Mutating a nanobody against a bacterial response regulatory domain

The target, a bacterial response regulatory domain-containing protein: MLLSQKESLTILIIDDEHLILDIVSEMLNFLNHRAIVTSSAHDGIELFKQKRNEIDAIIVDLIMPDMNGKECYEELRKIDPHIPIVLSTGISDAGSKEGLKNLDVLGFLEKPYTLPQLESILNKIKTADS

The starting nanobody, numbered sequentially along the chain: QVQLVESGGGLVQAGGSLRLSCAASGSISNFLLMGWYRQAPGKQREVVATSWDGAPPKYADSVKGRFTISRDNDKNTVDLQMNNLKPEDTADYYCRAVDYSSGGRLSSYWGQGTQVTVSS

In silico complex, binder last:
């Protein structure tokens, strides 16, 4: 009831792994949210510039070939200083989170993250809405 | 590698029941996701039911309360119990599993599909 009436969020996913894009899109769709997927940091940043008003939050992978996730975060913040951003990390990335805890992010999702973990972090957007 | 084989499809009258089974073989470990999907003629494939690691099962709204997904770890199967079937449930049903391979990379596997036809 509350979930179906309050929000259907549109989430931009920036991750170079196509399986991750597929799986996260499926999670979002099952949660009654919409996914916009991009497979590179540069494409994600450009799409965000073009579709900023349609996007409610961004999930950004920490490790990508063209640009690391911190650099991507900084570029996204130049476009919108307040949009909710979630950083997605791999298992081998656990140590790299030390330098990222001062960023203004909604949170971190360690891959493979579960449906409850994704739902929980996205619910923070809904409670901050008013 | 993992192979998935579906079974249990068939023709059933509206209001009836079917149980689909998906048997996984090969190097089987902890699946992040096992799920059932369906595709009706001329439509895109859609999610029916998923079993995500660490979460209760999730169902599409159109099947909630009628379908139940379950796993049997001893047999390496995931089943879909379909009750109170409707003509709109007619589709090819596909099993999917998502697994971590050695080295931490995800791998996704699909079965060949099993046909379900619900007559009115």
């Amino acid at each position: 009831m509350l979930l179906s009436q309050k929000e259907s969020l549109t989430i931009l996913i920036i991750d170079d792994e196509h399986l991750i894009l597929d799986i996260v899109s499926e999670m979002l769709n099952f949660l009654n949210h919409r996914a916009i997927v991009t497979s590179s940091a540069h494409d994600g940043i450009e799409l965000f510039k073009q579709k900023r008003n349609e996007i409610d939050a961004i999930i950004v992978d920490l490790i990508m070939p063209d640009m690391n996730g911190k650099e991507c975060y900084e570029e996204l913040r130049k476009i919108d200083p307040h949009i909710p951003i979630v950083l997605s990390t791999g298992i081998s990335d656990a140590g790299s989170k030390e330098g990222l805890k001062n960023l203004d992010v909604l949170g971190f999702l360690e891959k493979p993250y579960t449906l409850p973990q994704l739902e929980s972090i996205l619910n923070k957007i809904k409670t901050a809405d008013s | 590698q993992v192979q998935l084989v579906e079974s249990g499809g068939g023709l059933v009258q509206a209001g009836g029941s079917l149980r689909l089974s998906c048997a996984a073989s090969g190097s089987i470990s902890n699946f992040l996701l096992m799920g059932w999907y369906r595709q009706a003629p001329g439509k895109q494939r859609e999610v029916v039911a998923t079993s995500w690691d660490g979460a209760p099962p999730k169902y599409a709204d159109s099947v909630k309360g009628r379908f139940t997904i379950s796993r049997d770890n001893d047999k390496n199967t995931v089943d879909l119990q379909m009750n109170n079937l409707k003509p709109e449930d007619t589709a090819d049903y596909y099993c999917r599993a998502v697994d971590y391979s050695s080295g931490g990379r995800l791998s996704s596997y699909w079965g060949q599909g099993t046909q379900v036809t619900v007559s009115s």

All structures and effects described here were computed, not measured experimentally.

The first candidate put aspartate in place of the nanobody's Ser108, a CDR3 residue resting against target Leu19. It ranked higher and became the best design so far. Asp108 kept that contact, while binder Trp52 and Ala55 gained contact with target Phe30 and a few other contacts came and went. No salt bridge appeared, so the benefit may have been indirect.

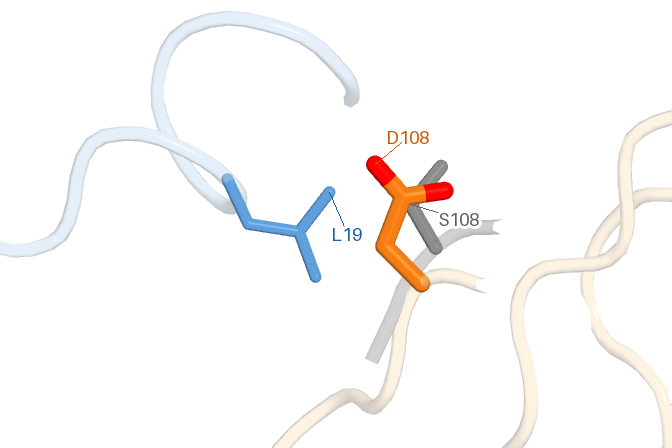
Aspartate in place of Ser108 beside target Leu19, with the old side chain gray, the new one orange and target residues blue. Only one of the repeated predictions is pictured each time, with dashes for its possible hydrogen bonds; only those that persist from model to model count as bonds in the text.

Next came asparagine in place of Val98 and arginine in place of Tyr100, CDR3 residues that lay against target Ile23 and Pro112, respectively. Computed binding went down sharply, and the complex could not be modelled reliably. Polar or charged groups probably suited these nonpolar contacts poorly, though either mutation could have been responsible.

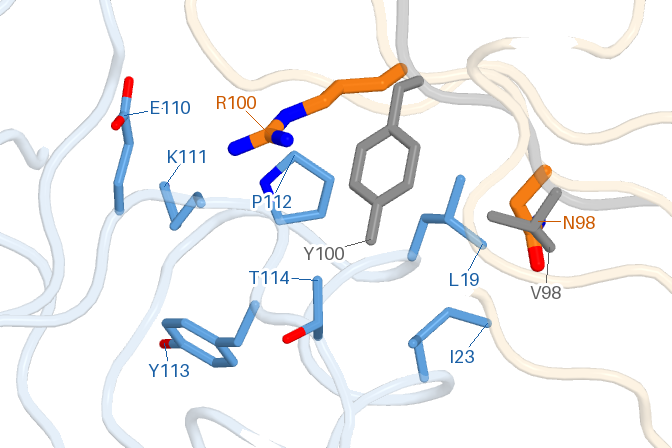
Asparagine at 98 and arginine at 100, with target residues including Ile23 and Pro112.

Leucines were then tried in place of Val98 and of Arg96, which formed salt bridges from CDR3 to target Asp22 and Glu26. The pair was predicted to be very damaging and left the binding mode uncertain. Leucine cannot pair with carboxylates, a plausible cost, but the mutation at 98 may also have mattered.

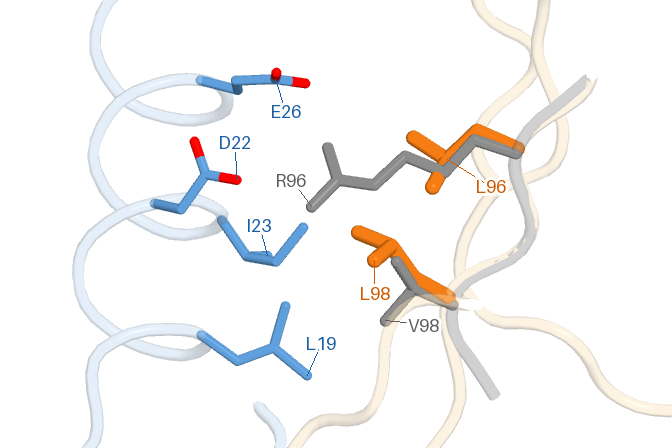
Leucines at 96 and 98, laid onto the earlier pose, with target Leu19, Asp22, Ile23 and Glu26.

Another candidate combined leucine in place of Val98, on target Ile23, with proline in place of Gly54, a CDR2 residue grazing target Pro116. It ranked far lower, with no dependable placement. Proline could have strained the loop, or leucine could have crowded Ile23.

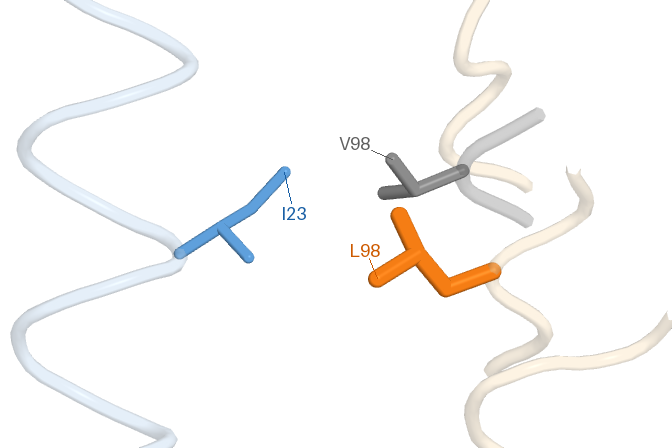
Leucine in place of Val98 beside target Ile23.

Valine in place of Trp52 was paired with glutamine in place of Gly104. The CDR2 tryptophan spanned target Ile23, Glu26, Met27, Phe30 and Leu115, while the CDR3 glycine brushed target Ile91, Lys111 and Pro112. Predicted affinity fell steeply, and no trustworthy complex emerged. Losing the broad indole ring seemed the likelier cause, although this pair could not establish it.

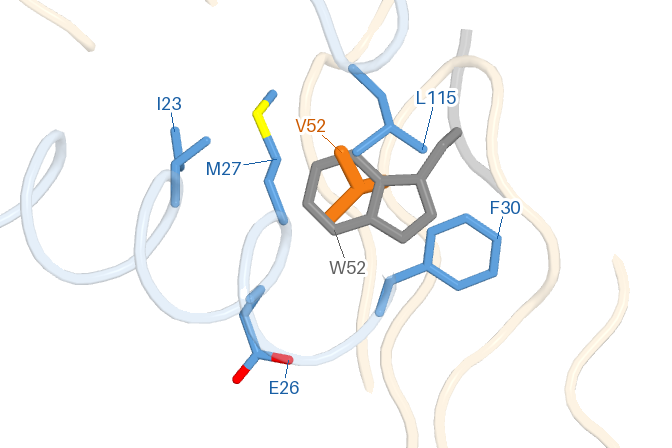
Valine in place of Trp52, with target Ile23, Glu26, Met27, Phe30 and Leu115.

In CDR3, isoleucine went in place of Arg105, which had no persistent target contact, and threonine in place of Leu106, which lay against target Leu19, Ile20, Ile23 and Pro112. Together they were predicted to impair binding. Ile105 made no lasting contact and Thr106 retained only Leu19, suggesting that threonine was too short and polar for this hydrophobic patch.

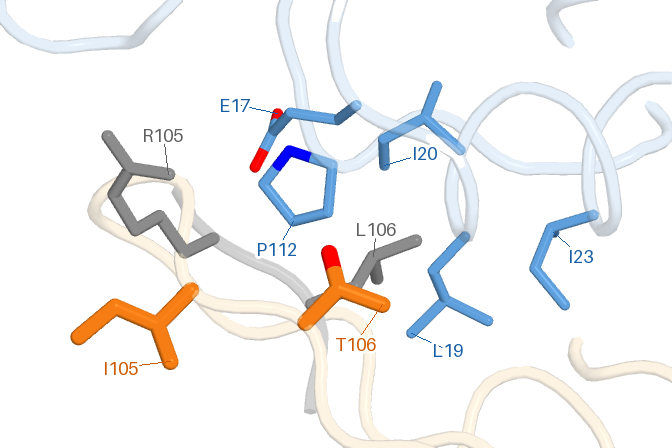
Isoleucine at 105 and threonine at 106, with target Glu17, Leu19, Ile20, Ile23 and Pro112.

Phenylalanine was tried in place of Leu33, a CDR1 residue in glancing contact with target Ile23 and Glu26. This candidate ranked much lower and could not be positioned with confidence. The ring may have been too bulky there, or may have disturbed the neighboring binder loops.

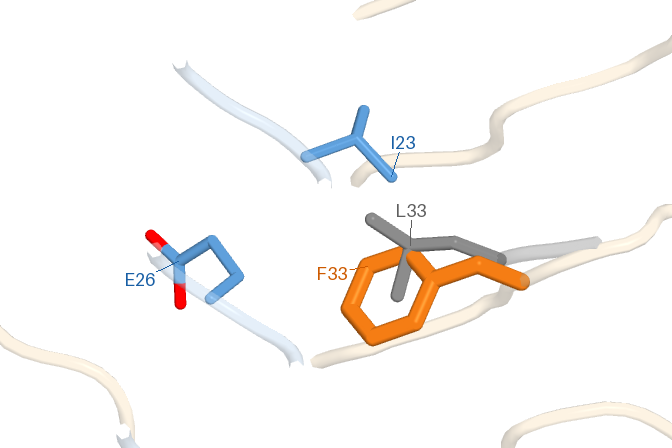
Phenylalanine in place of Leu33 near target Ile23 and Glu26.

Glycine then went in place of Asp108, on target Leu19. Computed binding was essentially unchanged, and aspartate stayed. Gly108 only skimmed Leu19, so neither close packing nor negative charge appeared essential here.

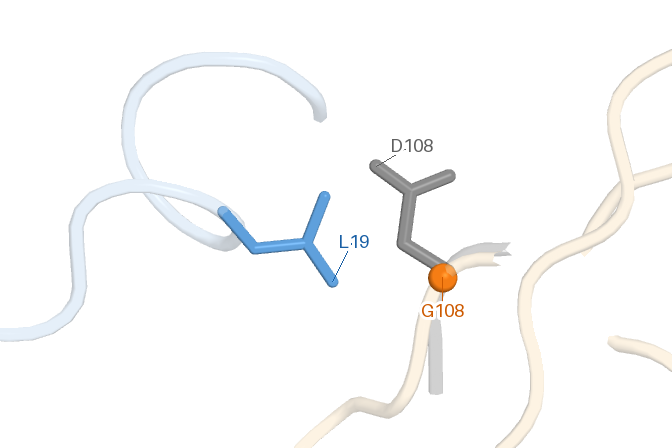
Glycine in place of Asp108 beside target Leu19.

The next candidate had alanine in place of Trp52, the residue covering target Ile23, Glu26, Met27, Phe30 and Leu115. The mutation was predicted to impair binding severely, leaving no reliable binding mode. Made alone, it marked the tryptophan as a likely anchor, since a methyl group could not cover that largely hydrophobic surface.

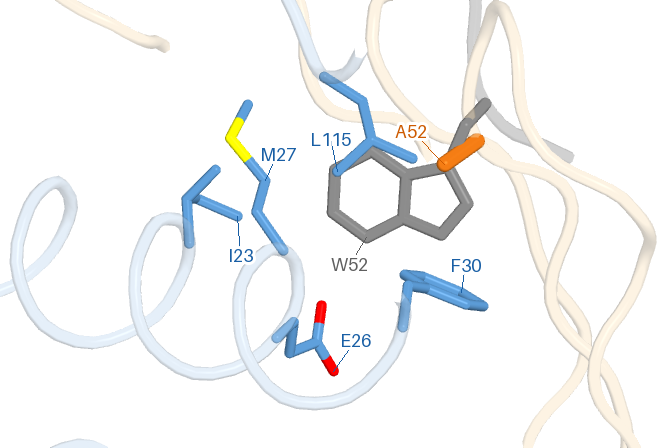
Alanine in place of Trp52, with target Ile23, Glu26, Met27, Phe30 and Leu115.

Leucine in place of Asp53, at the fringe of target Thr114 and Pro116 in CDR2, came with valine in place of Asp99, a CDR3 residue without regular target contact. Predicted affinity rose, and both mutations entered the best design so far. The contacts hardly changed and did not explain the gain. Shedding negative charge near an acidic target may have helped, but neither mutation was tested alone.

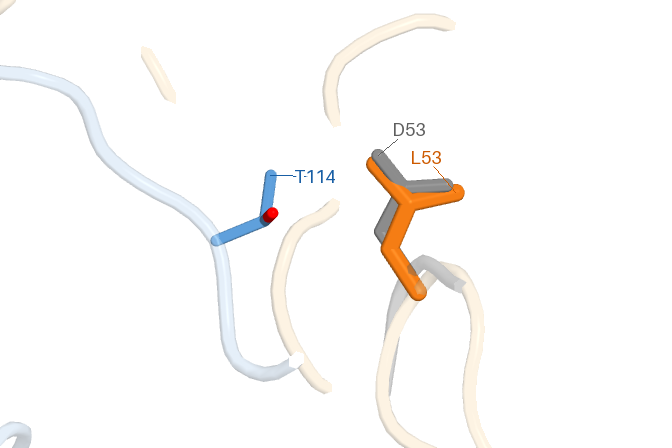
Leucine in place of Asp53 near target Thr114.

Serine in place of Pro56, which lightly touched target Phe30 from CDR2, was combined with leucine in place of Val98, on target Ile23. Computed binding dropped a long way, and the model was unreliable. Every candidate carrying Leu98 had now fared badly, hinting at limited room by Ile23, though each had a second mutation.

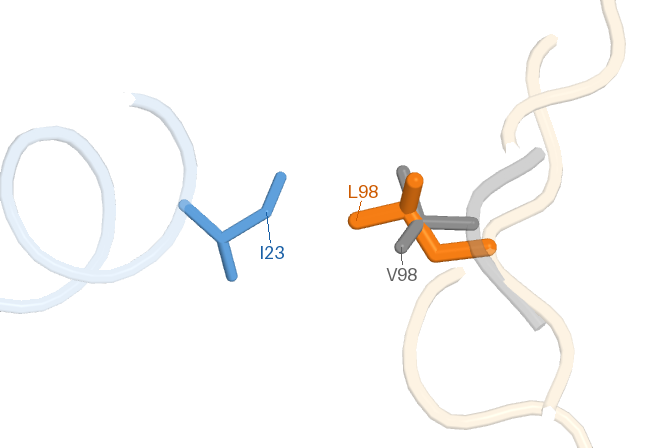
Leucine in place of Val98, with target Ile23.

The following candidate had threonine in place of Tyr100, on target Pro112, and serine in place of Gly103, a CDR3 residue making no consistent contact. The pair was predicted to be tolerated, with no clear gain, and was not kept. Thr100 still met Pro112 and Ser103 grazed target Ile91, so an aromatic ring at 100 seemed dispensable.

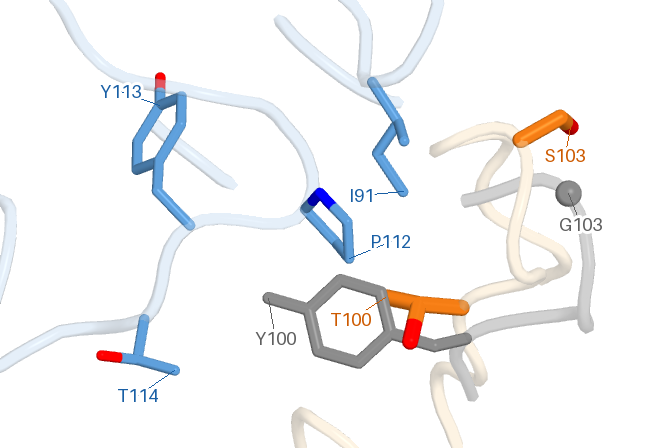
Threonine at 100 and serine at 103, with target Ile91, Pro112, Tyr113 and Thr114.

Isoleucine was put in place of Leu32, then resting on target Met27 and Thr114 from CDR1, and leucine in place of Gly104, which by then had no stable contact. The candidate ranked lower. Leu104 reached target Gly90, but Ile32 only brushed target Met27 and Tyr113, and binder Lys58 lost a hydrogen bond to the target Phe30 backbone. Looser packing at 32 may have contributed.

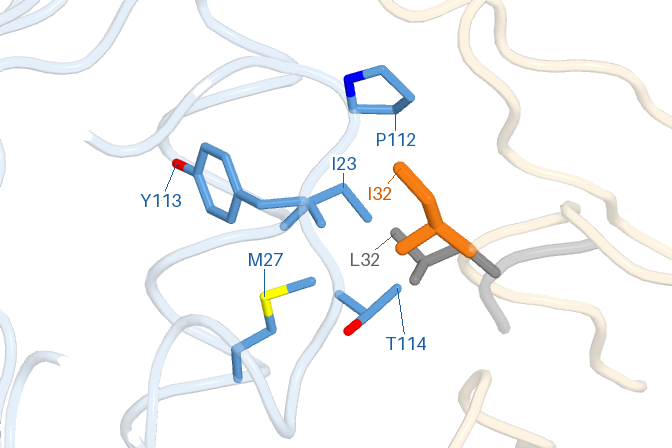
Isoleucine in place of Leu32, with target residues including Met27, Tyr113 and Thr114.

Then came isoleucine in place of Phe31, a CDR1 residue with no sustained target contact, and glycine in place of Ser107, which skimmed target Leu19 from CDR3. This was predicted to be advantageous, and both were carried forward. Neither added a contact, and some were lost elsewhere, including the hydrogen bond from framework Tyr37 to target Glu26. The contacts left the improvement unexplained, though the loops may have settled more comfortably.

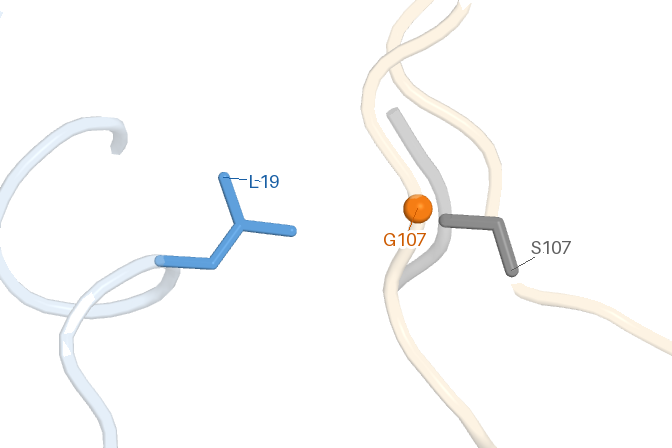
Glycine in place of Ser107 near target Leu19.

Glycine in place of Asn30, in CDR1 at the edge of target Pro112, accompanied tryptophan in place of Gly104, now just touching target Ile91. Predicted affinity held level, and neither was adopted. Gly30 lost its contact, while Trp104 spread over target Glu17, Gly90, Ile91 and Lys111. Evidently there was room for bulk, but the extra contact brought this pair no net benefit.

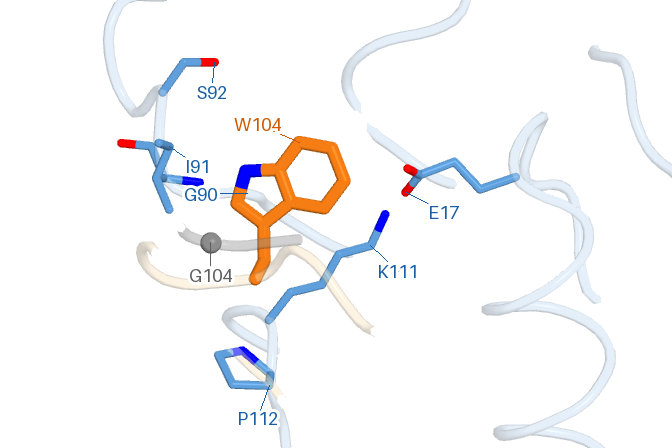
Tryptophan in place of Gly104, with the old binder laid onto the new pose and target residues including Glu17, Gly90, Ile91 and Lys111.

Leucine in place of Ala55, which sat against target Phe30 in CDR2, was tested with serine in place of Tyr100, on target Pro112. The candidate ranked far lower, and the nanobody shifted. Ser100 scarcely reached Pro112, while Leu55 met target Glu26, Phe30 and Leu115. Binder Trp52 lost target Met27, Phe30 and Leu115, which a new salt bridge from binder Lys58 to Glu26 did not offset. The larger leucine may have displaced the tryptophan, although serine could share the blame.

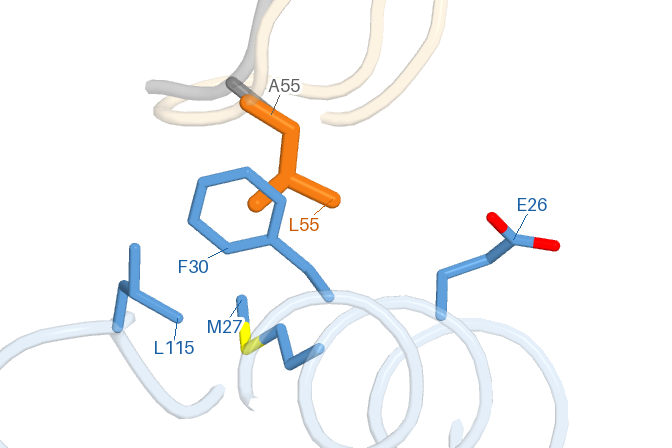
Leucine in place of Ala55, with the old binder laid onto the new pose and target Glu26, Met27, Phe30 and Leu115.

Phenylalanine was then put in place of Gly107, in slight contact with target Leu19. Computed binding went down. The ring touched Leu19 no more closely, so it perhaps restricted the loop without offering packing in return.

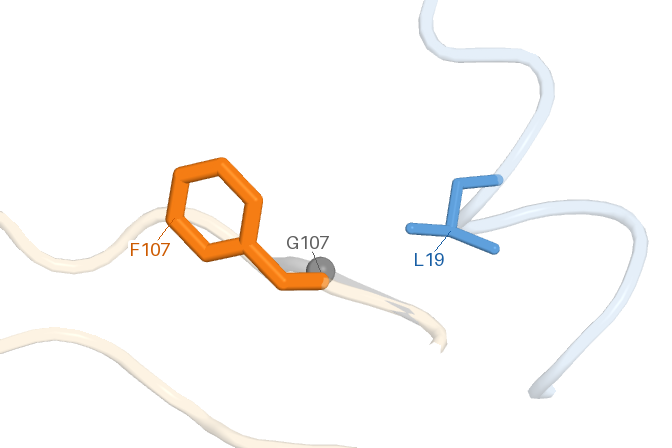
Phenylalanine in place of Gly107 near target Leu19.

Asparagine in place of Leu32, by now only grazing target Met27 and Tyr113, was paired with isoleucine in place of Leu106, on target Leu19, Ile20 and Ile23. The combination was predicted to be damaging. Yet Ile106 kept those partners, and binder Asn32 and Lys58 hydrogen-bonded to the backbones of target Tyr113 and Phe30, respectively. The contacts gave no clear cause, though desolvating asparagine or accommodating isoleucine's branching could have been costly.

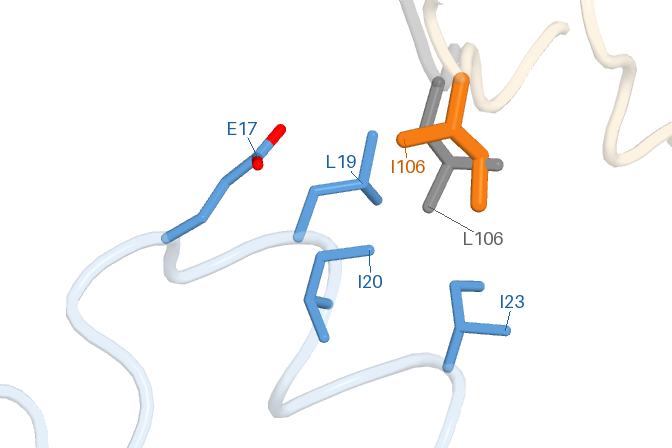
Isoleucine in place of Leu106, with target Glu17, Leu19, Ile20 and Ile23.

The best design overall carried Ile31, Leu53, Val99, Gly107 and Asp108. It ranked far higher than the starting nanobody and had a confidently predicted interface.

Its sequence: QVQLVESGGGLVQAGGSLRLSCAASGSISNILLMGWYRQAPGKQREVVATSWLGAPPKYADSVKGRFTISRDNDKNTVDLQMNNLKPEDTADYYCRAVVYSSGGRLGDYWGQGTQVTVSS

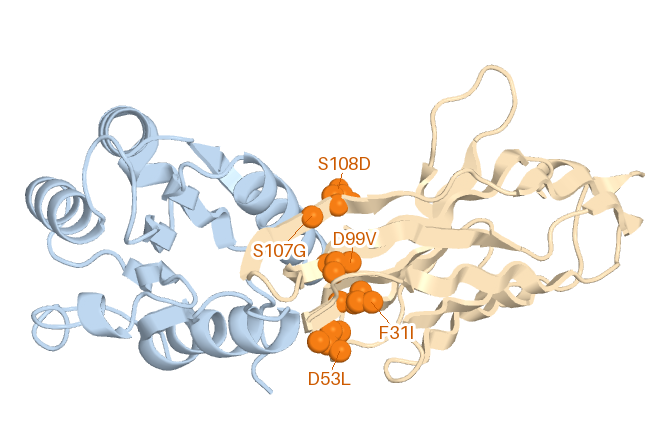
The final complex, with the target pale blue, the binder pale orange and side chains that differ from the start as orange spheres.

For this target, the predictions favored a binder covering the hydrophobic helical surface: a large aromatic at binder position 52 across target Ile23, Met27, Phe30 and Leu115, leucine at 106 on target Leu19, Ile20 and Ile23, and compact valine at 98 on Ile23. They also favored keeping binder Arg96 paired with target Glu26, small Ala55 beside target Phe30, and tyrosine or threonine at 100 on target Pro112, though evidence for all but position 52 came from paired mutations. The gains came from the margins, including nonpolar residues in place of binder Asp53 and Asp99. The predictions argued against shrinking Trp52, putting phenylalanine at 33 or 107 and, less certainly, enlarging 55 or 98 or replacing Leu32.